What a bacterial transcriptional regulator asks of a nanobody

The target is a transcriptional regulator from bacteria, one of the proteins that control when genes are read. The sequence used here may be only one domain of it.

Target sequence: MSEKPIPKPTDSELEILQVLWQHGPSTVRFVNDQLSQKREVGYTTTLKILQLMLDKVLVLREDDSKTHVYRAAVREEETQGLLLDRFVDAAFGGSAMKLVMQALGTRSTSSDELAQIRGLLNEIEQQRRSTSNDSSDEPA

The binder is a nanobody of 114 residues, numbered sequentially along its chain.

Starting nanobody: QVQLQESGGGLVQAGGSLRLSCAASGSISSINLNGWYRQAPGKQREFVAISILSLTLYAGSVKGRFTISRDNAKNTVYLQMNSLEPEDTAVYYCNVLVSGELYWGQGTQVTVSA

Modelled complex:
């Protein structure tokens, strides 16, 4: 089954996704309350962002009541992979091997760390496969 | 645009601690990706710690001694450095990824004396 590319979330969209990953399906008011704990953001702004995310299929909306509940449509792990791939490109010149070698170092690495690193590499590989299939007009 | 300012560096005795701060200003709503790096004289820059959403990774040389964290209410990222060794002497840099662009700080000097 072919996968469509994951839309690249903006920073505001990532902020909302983190609320949804942490707290589960949430109303606009709850999301706005969480965002407002760290900065000024209006309810209308939060609603507008959630509606854009719905259009991009970053979230899904339940329509079973007069109060809309939103849930994340993308997994945190696949989003971490997308962002890590961008970070490797920008910070390590595209060399995921440099990142891995420095993280592993010469010390013992725990089973949990190895599994985490393996999972991240798998996500990067999946993202690059998807990007390569759609890379006909990739900007710099 | 985003500007980053590191602070908290200085001279410290071996075994001591420092907390580096990296304050972001400008067009920023949240810090979701950031890293700390260091460069000793005559050496290549190496990563120290990175944080991507809820994920953190550390260089092997600093595991268990350094802790990366964020305070998104203040748009500030931190590196807590404990049990410092002379080999930790370097200029430390932070970076953040915002709106698909990577921004770097100017760096702060950390010197660990024996």
């Amino acid at each position: 089954m072919s996968e469509k590319p994951i839309p690249k979330p903006t920073d505001s969209e990532l902020e909302i996704l983190q609320v949804l990953w942490q707290h589960g399906p949430s109303t606009v008011r709850f999301v706005n309350d969480q965002l407002s704990q760290k900065r000024e953001v209006g309810y209308t702004t939060t609603l507008k962002i959630l509606q854009l995310m719905l259009d991009k299929v970053l979230v899904l909306r339940e329509d079973d009541s007069k109060t809309h509940v939103y849930r994340a449509a993308v997994r945190e792990e696949e989003t971490q992979g997308l962002l890590l791939d961008r970070f490797v490109d920008a910070a390590f010149g595209g060399s995921a091997m440099k990142l891995v070698m420095q993280a592993l170092g010469t010390r013992s690495t725990s089973s949990d760390e190895l599994a985490q690193i393996r999972g991240l590499l798998n996500e990067i590989e999946q993202q690059r496969r998807s990007t390569s299939n759609d890379s006909s007009d990739e900007p710099a | 645009q985003v500007q980053l300012q590191e602070s908290g560096g200085g001279l410290v005795q071996a075994g001591g601690s420092l907390r580096l701060s990296c304050a972001a200003s400008g067009s920023i709503s949240s810090i979701n990706l950031n890293g700390w790096y260091r460069q000793a004289p005559g050496k290549q820059r190496e990563f120290v710690a990175i944080s991507i959403l809820s994920l953190t990774l550390y260089a092997g040389s600093v595991k268990g001694r350094f802790t990366i964290s964020r305070d998104n209410a203040k748009n500030t990222v931190y590196l807590q450095m404990n049990s410092l060794e002379p080999e930790d002497t370097a200029v430390y840099y932070c970076n953040v990824l915002v709106s698909g662009e990577l921004y770097w700080g100017q760096g702060t000097q950390v010197t660990v004396s024996a």

All structures and outcomes here are computed, not measured: "better" or "worse" reflects how a structure prediction model rates each variant's interface.

In the starting model, the nanobody's CDR2 lay across a largely greasy patch of target helices. Binder I52 and L53 packed around target L83, while S54 hydrogen-bonded to target E76 and Q80. In CDR1, binder N32 reached target D11, L14 and Q18. In CDR3, binder L102 sat against target F87, A90 and A91, and the backbone of G100 hydrogen-bonded to target R86. Each variant below was compared with the best design so far, the parent sequence.

The first variant joined two CDR2 changes, L53M + L57F. L53 had packed on target L14, Q18, W21, T79, Q80 and L83, and L57 on target L120. Predicted affinity for the target, against the parent sequence: much lower. The model found no reliable placement for the variant, so there were no new contacts to read. Both changes swap one greasy side chain for another, and the old contacts don't explain so large a drop. The parent stayed as it was.

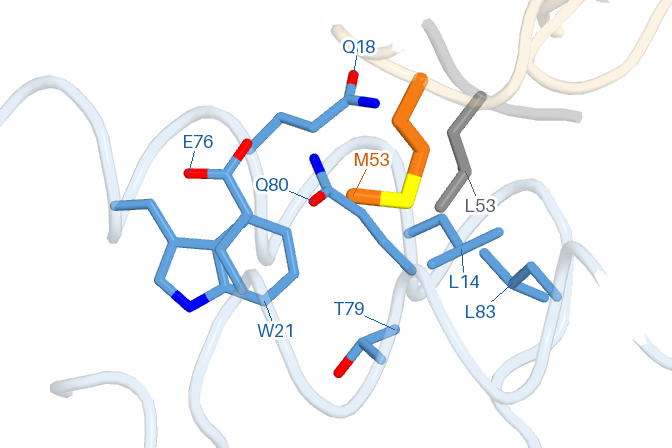
Close-up of L53M, with the old side chain in gray, the new one in orange and target residues L14, Q18, W21, E76, T79, Q80 and L83 in blue. The close-ups each come from a single predicted structure, whose polar contacts are dashed; some don't hold up in repeat predictions, and the text doesn't count them.

Next came S29V + N32F, both in CDR1. S29 had hydrogen-bonded to target S12, and its backbone to R39. The side chain of N32 had hydrogen-bonded to the backbone of D11 and to Q18, and packed on L14. The S29V + N32F variant showed better predicted binding. F32 now packed on D11, L14, E15 and Q18, and V29 on D11 and R39. Perhaps the broad aromatic ring made up for the lost hydrogen bonds, though the two changes were not separated. Both were carried forward.

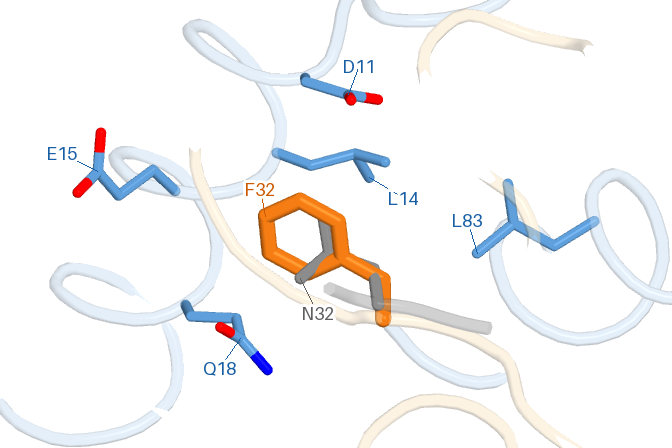
Close-up of N32F, with target residues D11, L14, E15, Q18 and L83.

I52N was a single change in CDR2, where I52 had packed on target Q80, L83 and L84. The thing to know about I52N is that it was predicted to weaken the interaction with the target, and by a large margin. No dependable pose emerged. A likely reason is that asparagine is polar, a poor match for two leucines. I52 was kept.

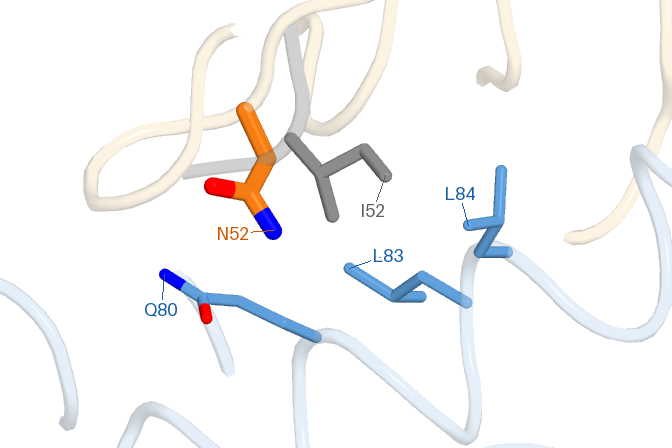
Close-up of I52N, laid onto the earlier design's pose, with target residues Q80, L83 and L84.

F32H + G100E changed CDR1 and CDR3 together. F32 had packed on target D11, L14, E15 and Q18, while G100 offered only its backbone hydrogen bond to R86. F32H + G100E improved predicted binding. H32 kept the packing on D11, L14 and E15, and its side chain hydrogen-bonded to Q18 and to the backbone of D11. E100 formed salt bridges with K8 and R86 and kept the backbone bond. Opposite charges probably helped at position 100, but the pair can't be split. Both changes joined the parent sequence.

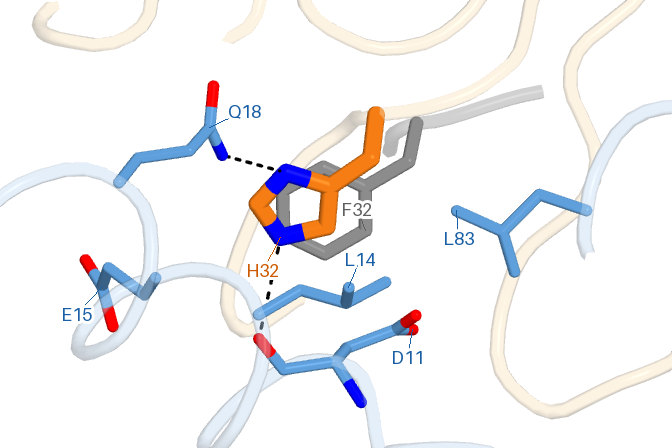
Close-up of F32H, with target residues D11, L14, E15, Q18 and L83.

S54F + S99V followed. The side chain of S54 had hydrogen-bonded to target E76 and Q80 and its backbone to E76, while the backbone of S99 had bonded to D11. For the binder in complex with the target, this was predicted to be a strongly affinity-reducing variant. Its pose was too uncertain to interpret. Phenylalanine can't replace serine's side-chain hydrogen bonds, which may be part of the story. Neither change was kept.

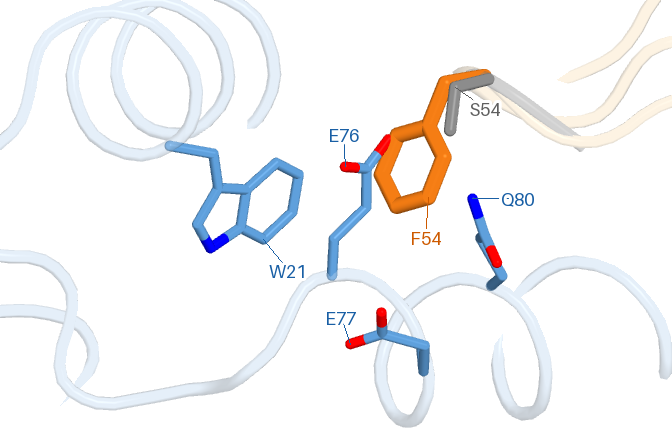
Close-up of S54F, laid onto the earlier design's pose, with target residues W21, E76, E77 and Q80.

I52S + S54T altered two CDR2 neighbors. I52 was packing on target L83 and L84, and S54 still held its bonds to E76 and Q80. Predicted binding outlook for I52S + S54T: clearly negative, with a large loss. Again no trustworthy contacts could be read. Serine is smaller and more polar than isoleucine, so lost greasy packing is a plausible cause, but S54T may have contributed. The parent was unchanged.

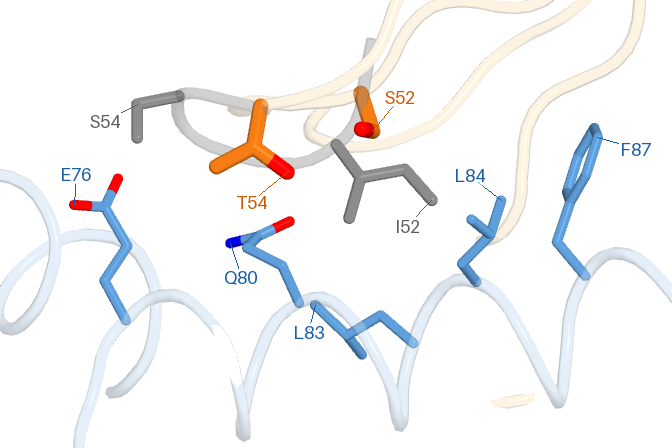
Close-up of S54T and I52S, with target residues E76, Q80, L83, L84 and F87.

L55D was another single CDR2 change. In the parent sequence, L55 packed on target Q80. Predicted affinity relative to the parent: far lower. The interface could not be modelled with confidence. Putting a negative charge where a greasy side chain had been is the likeliest problem. L55 remained.

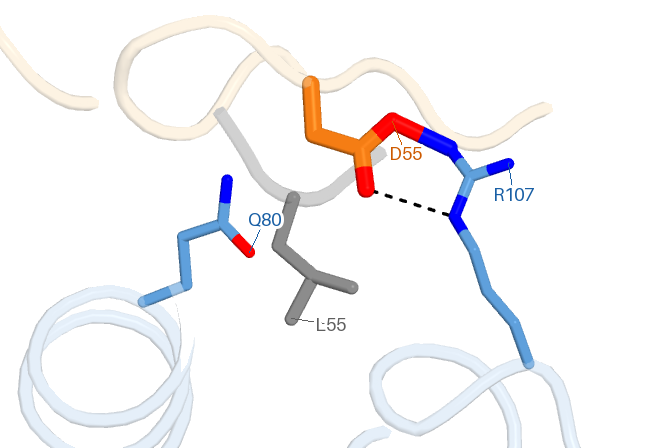
Close-up of L55D, with target residues Q80 and R107.

I52Y + L53W made two CDR2 side chains larger. I52 had packed on target L83 and L84, and L53 on Q18, W21, T79, Q80 and L83. The I52Y + L53W variant showed far poorer predicted binding. No settled arrangement came out of the model. The bulkier rings may simply not have fitted, though which one mattered is unknown. Both changes were dropped.

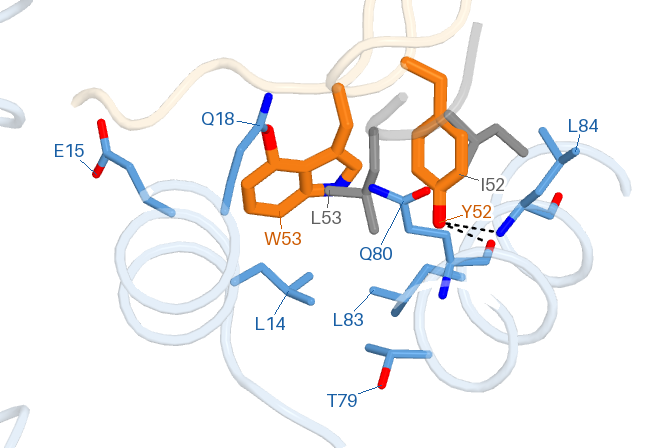
Close-up of L53W and I52Y, with target residues L14, E15, Q18, T79, Q80, L83 and L84.

S54I + E100M removed polar groups from CDR2 and CDR3. S54 had been hydrogen-bonding to target E76 and Q80, and E100 had salt bridges with K8 and R86. The thing to know about S54I + E100M is that it was predicted to weaken the interaction with the target. I54 packed on E76, while M100 packed on K8 and R86 and kept its backbone bond to R86. Losing the side-chain hydrogen bonds and salt bridges probably cost more than the new packing returned. The parent stood.

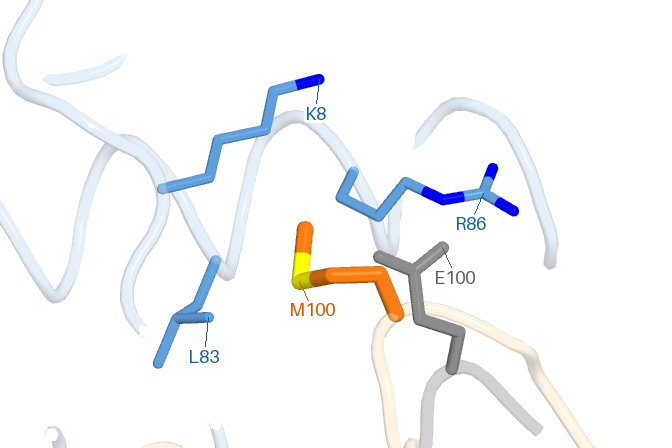
Close-up of E100M, with target residues K8, L83 and R86.

L53A + V98L came next. L53 had its broad packing on target Q18, W21, T79, Q80 and L83, whereas V98 made only slight contact with D11. L53A + V98L weakened predicted binding severely. The new pose was unreliable. Alanine is much smaller than leucine and would leave much of that surface uncovered, a reasonable guess at the cause. Neither change was carried forward.

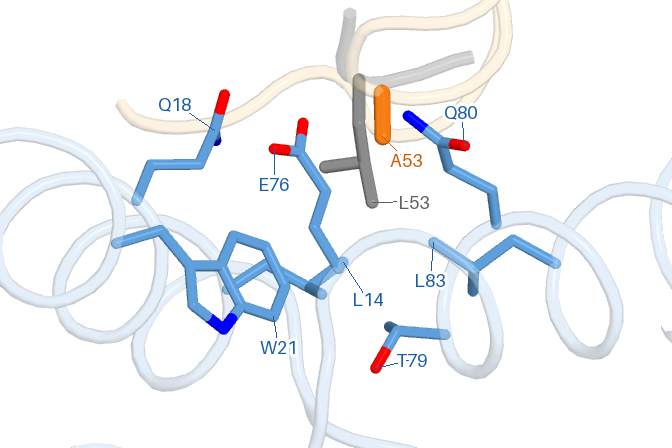
Close-up of L53A, laid onto the earlier design's pose, with target residues L14, Q18, W21, E76, T79, Q80 and L83.

S30H + L102E paired CDR1 with CDR3. S30 had packed on target E15, and L102 on A90 and A91. For the complex, this was predicted to be a strongly affinity-reducing variant. H30 added a hydrogen bond to E15, but E102 kept only faint contact with F87 and A90. A charged side chain suits those nonpolar neighbors badly, so L102E is the likelier culprit, though it was not tested alone. The parent kept S30 and L102.

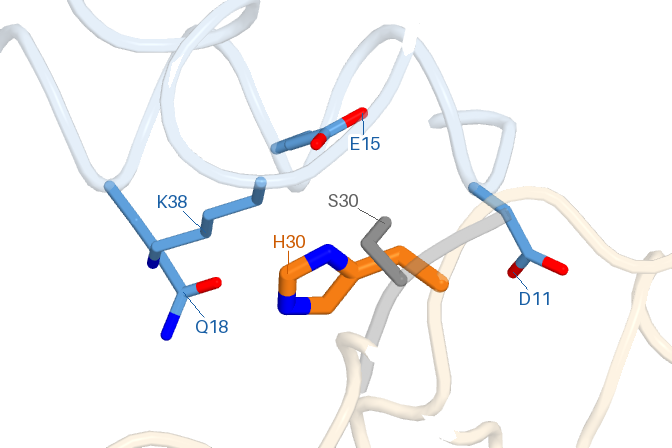
Close-up of S30H, with target residues D11, E15, Q18 and K38.

Y58V changed a CDR2 residue with no steady contact with the target. Predicted binding outlook for Y58V: neutral. V58 made no steady contact either, which fits the result. The change was not adopted.

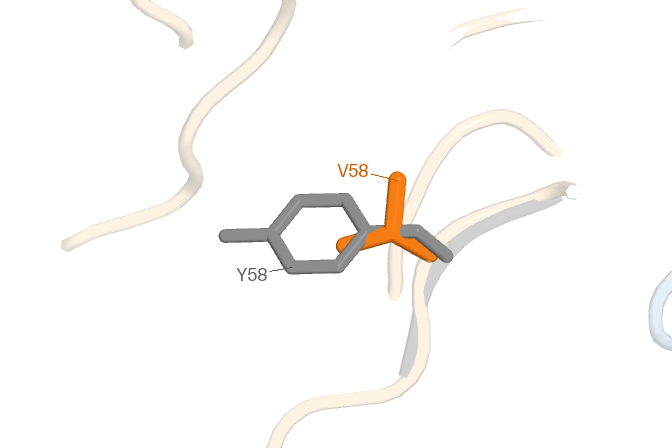
Close-up of Y58V, the old binder laid onto the new pose, with no target residue close enough to be drawn.

V29Y + I52L touched CDR1 and CDR2. V29 had only light contact with target D11, S12, E15 and R39, and I52 packed on L83 and L84. Predicted affinity compared with the parent: lower. Yet Y29 packed on all four of its neighbors and hydrogen-bonded to E15 and, through its backbone, to R39, while L52 packed on Q80, L83 and L84. The contacts don't account for the drop. V29 and I52 stayed.

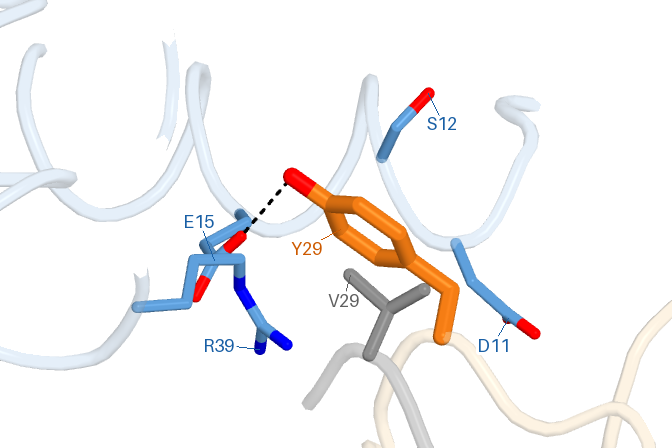
Close-up of V29Y, with target residues D11, S12, E15 and R39.

Y58R returned to the CDR2 position without steady contacts. The Y58R variant showed essentially unchanged predicted binding. R58 came only faintly near target E113, too little to suggest a useful charge pairing. Y58 was retained.

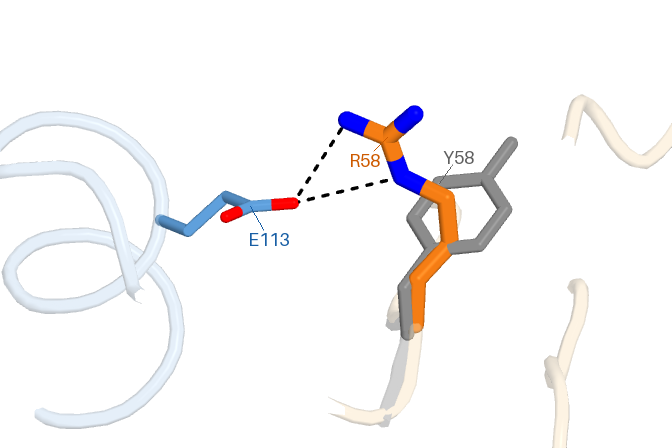
Close-up of Y58R, the old binder laid onto the new pose, with target residue E113.

N34G + N95S trimmed two side chains, in CDR1 and CDR3. N34 had lightly touched target F87, and N95 had lightly touched F87 and A91. The thing to know about N34G + N95S is that it was predicted to leave the interaction with the target about the same. Both light contacts disappeared, so they probably contributed little. The parent carried on unchanged.

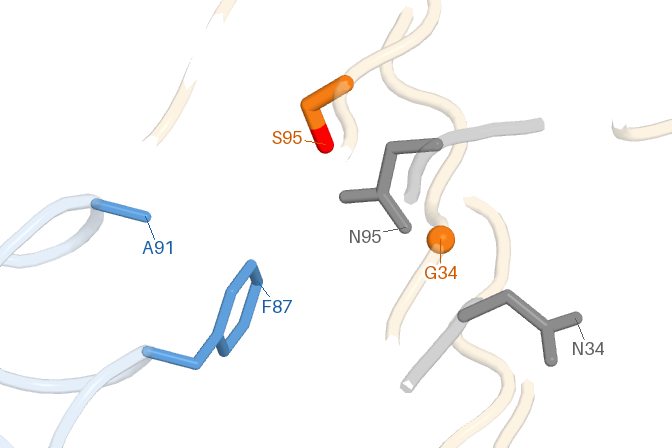
Close-up of N95S and N34G, with target residues F87 and A91.

E100Y was a single CDR3 change. E100 had packed on target K8, formed salt bridges with K8 and R86, and made a backbone hydrogen bond to R86. E100Y improved predicted binding. Y100 packed on K8, P9, L82, L83 and R86, its side chain hydrogen-bonded to the backbone of P9, and the backbone bond to R86 remained. The large aromatic side chain likely repaid the lost salt bridges by covering more of the target. E100Y was carried forward.

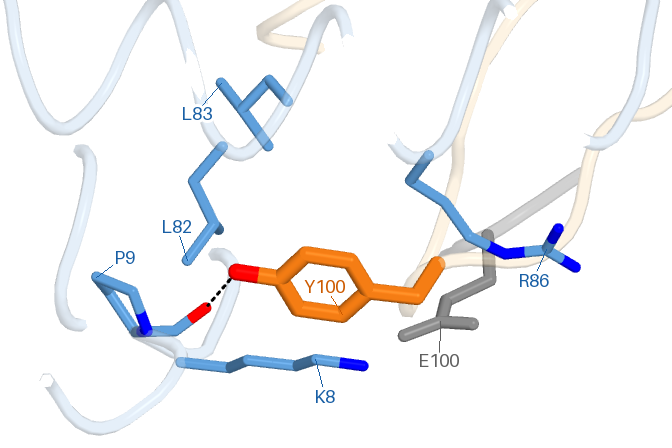
Close-up of E100Y, with target residues K8, P9, L82, L83 and R86.

That variant was the best of the series, with a large predicted improvement over the start. It differs from the starting nanobody by S29V, N32H and G100Y.

Final nanobody: QVQLQESGGGLVQAGGSLRLSCAASGSIVSIHLNGWYRQAPGKQREFVAISILSLTLYAGSVKGRFTISRDNAKNTVYLQMNSLEPEDTAVYYCNVLVSYELYWGQGTQVTVSA

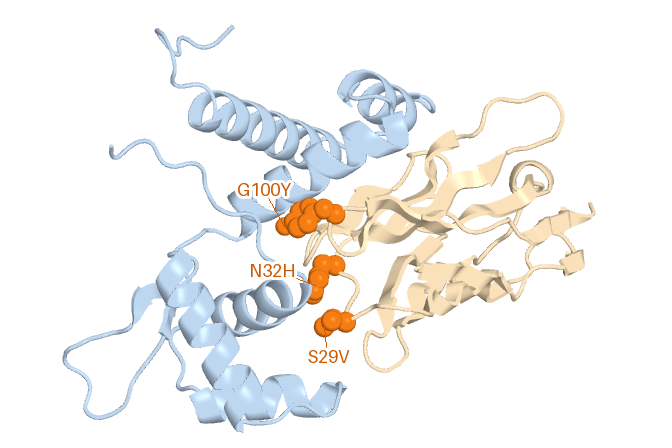
The whole final complex, with the target in pale blue, the binder in pale orange and the side chains that differ from the start as orange spheres.

What does this target want from a binder? The predictions favor a greasy CDR2 centered on I52, L53 and L55, facing target residues such as Q80, L83 and L84. I52N and L55D each brought a large predicted loss alone, so polar or charged side chains are best avoided there. At L53, methionine, tryptophan and alanine all appeared in losing pairs, which favors keeping leucine without proving it. Serine at 54, bonded to target E76, also looks worth keeping, although each replacement was tested alongside another change.

In CDR3, position 100 favors a large aromatic side chain that can also hydrogen-bond: tyrosine outscored glutamate on its own, even without the salt bridges. L102 probably needs to stay greasy against target F87, A90 and A91. In CDR1, position 32 favors a ring over asparagine, with histidine in the final design, but both steps there came with partners. Valine at 29 is part of the best design, though its own share is unknown. Positions 34, 58 and 95 look tolerant in the predictions, so they offer room for change but little expected gain.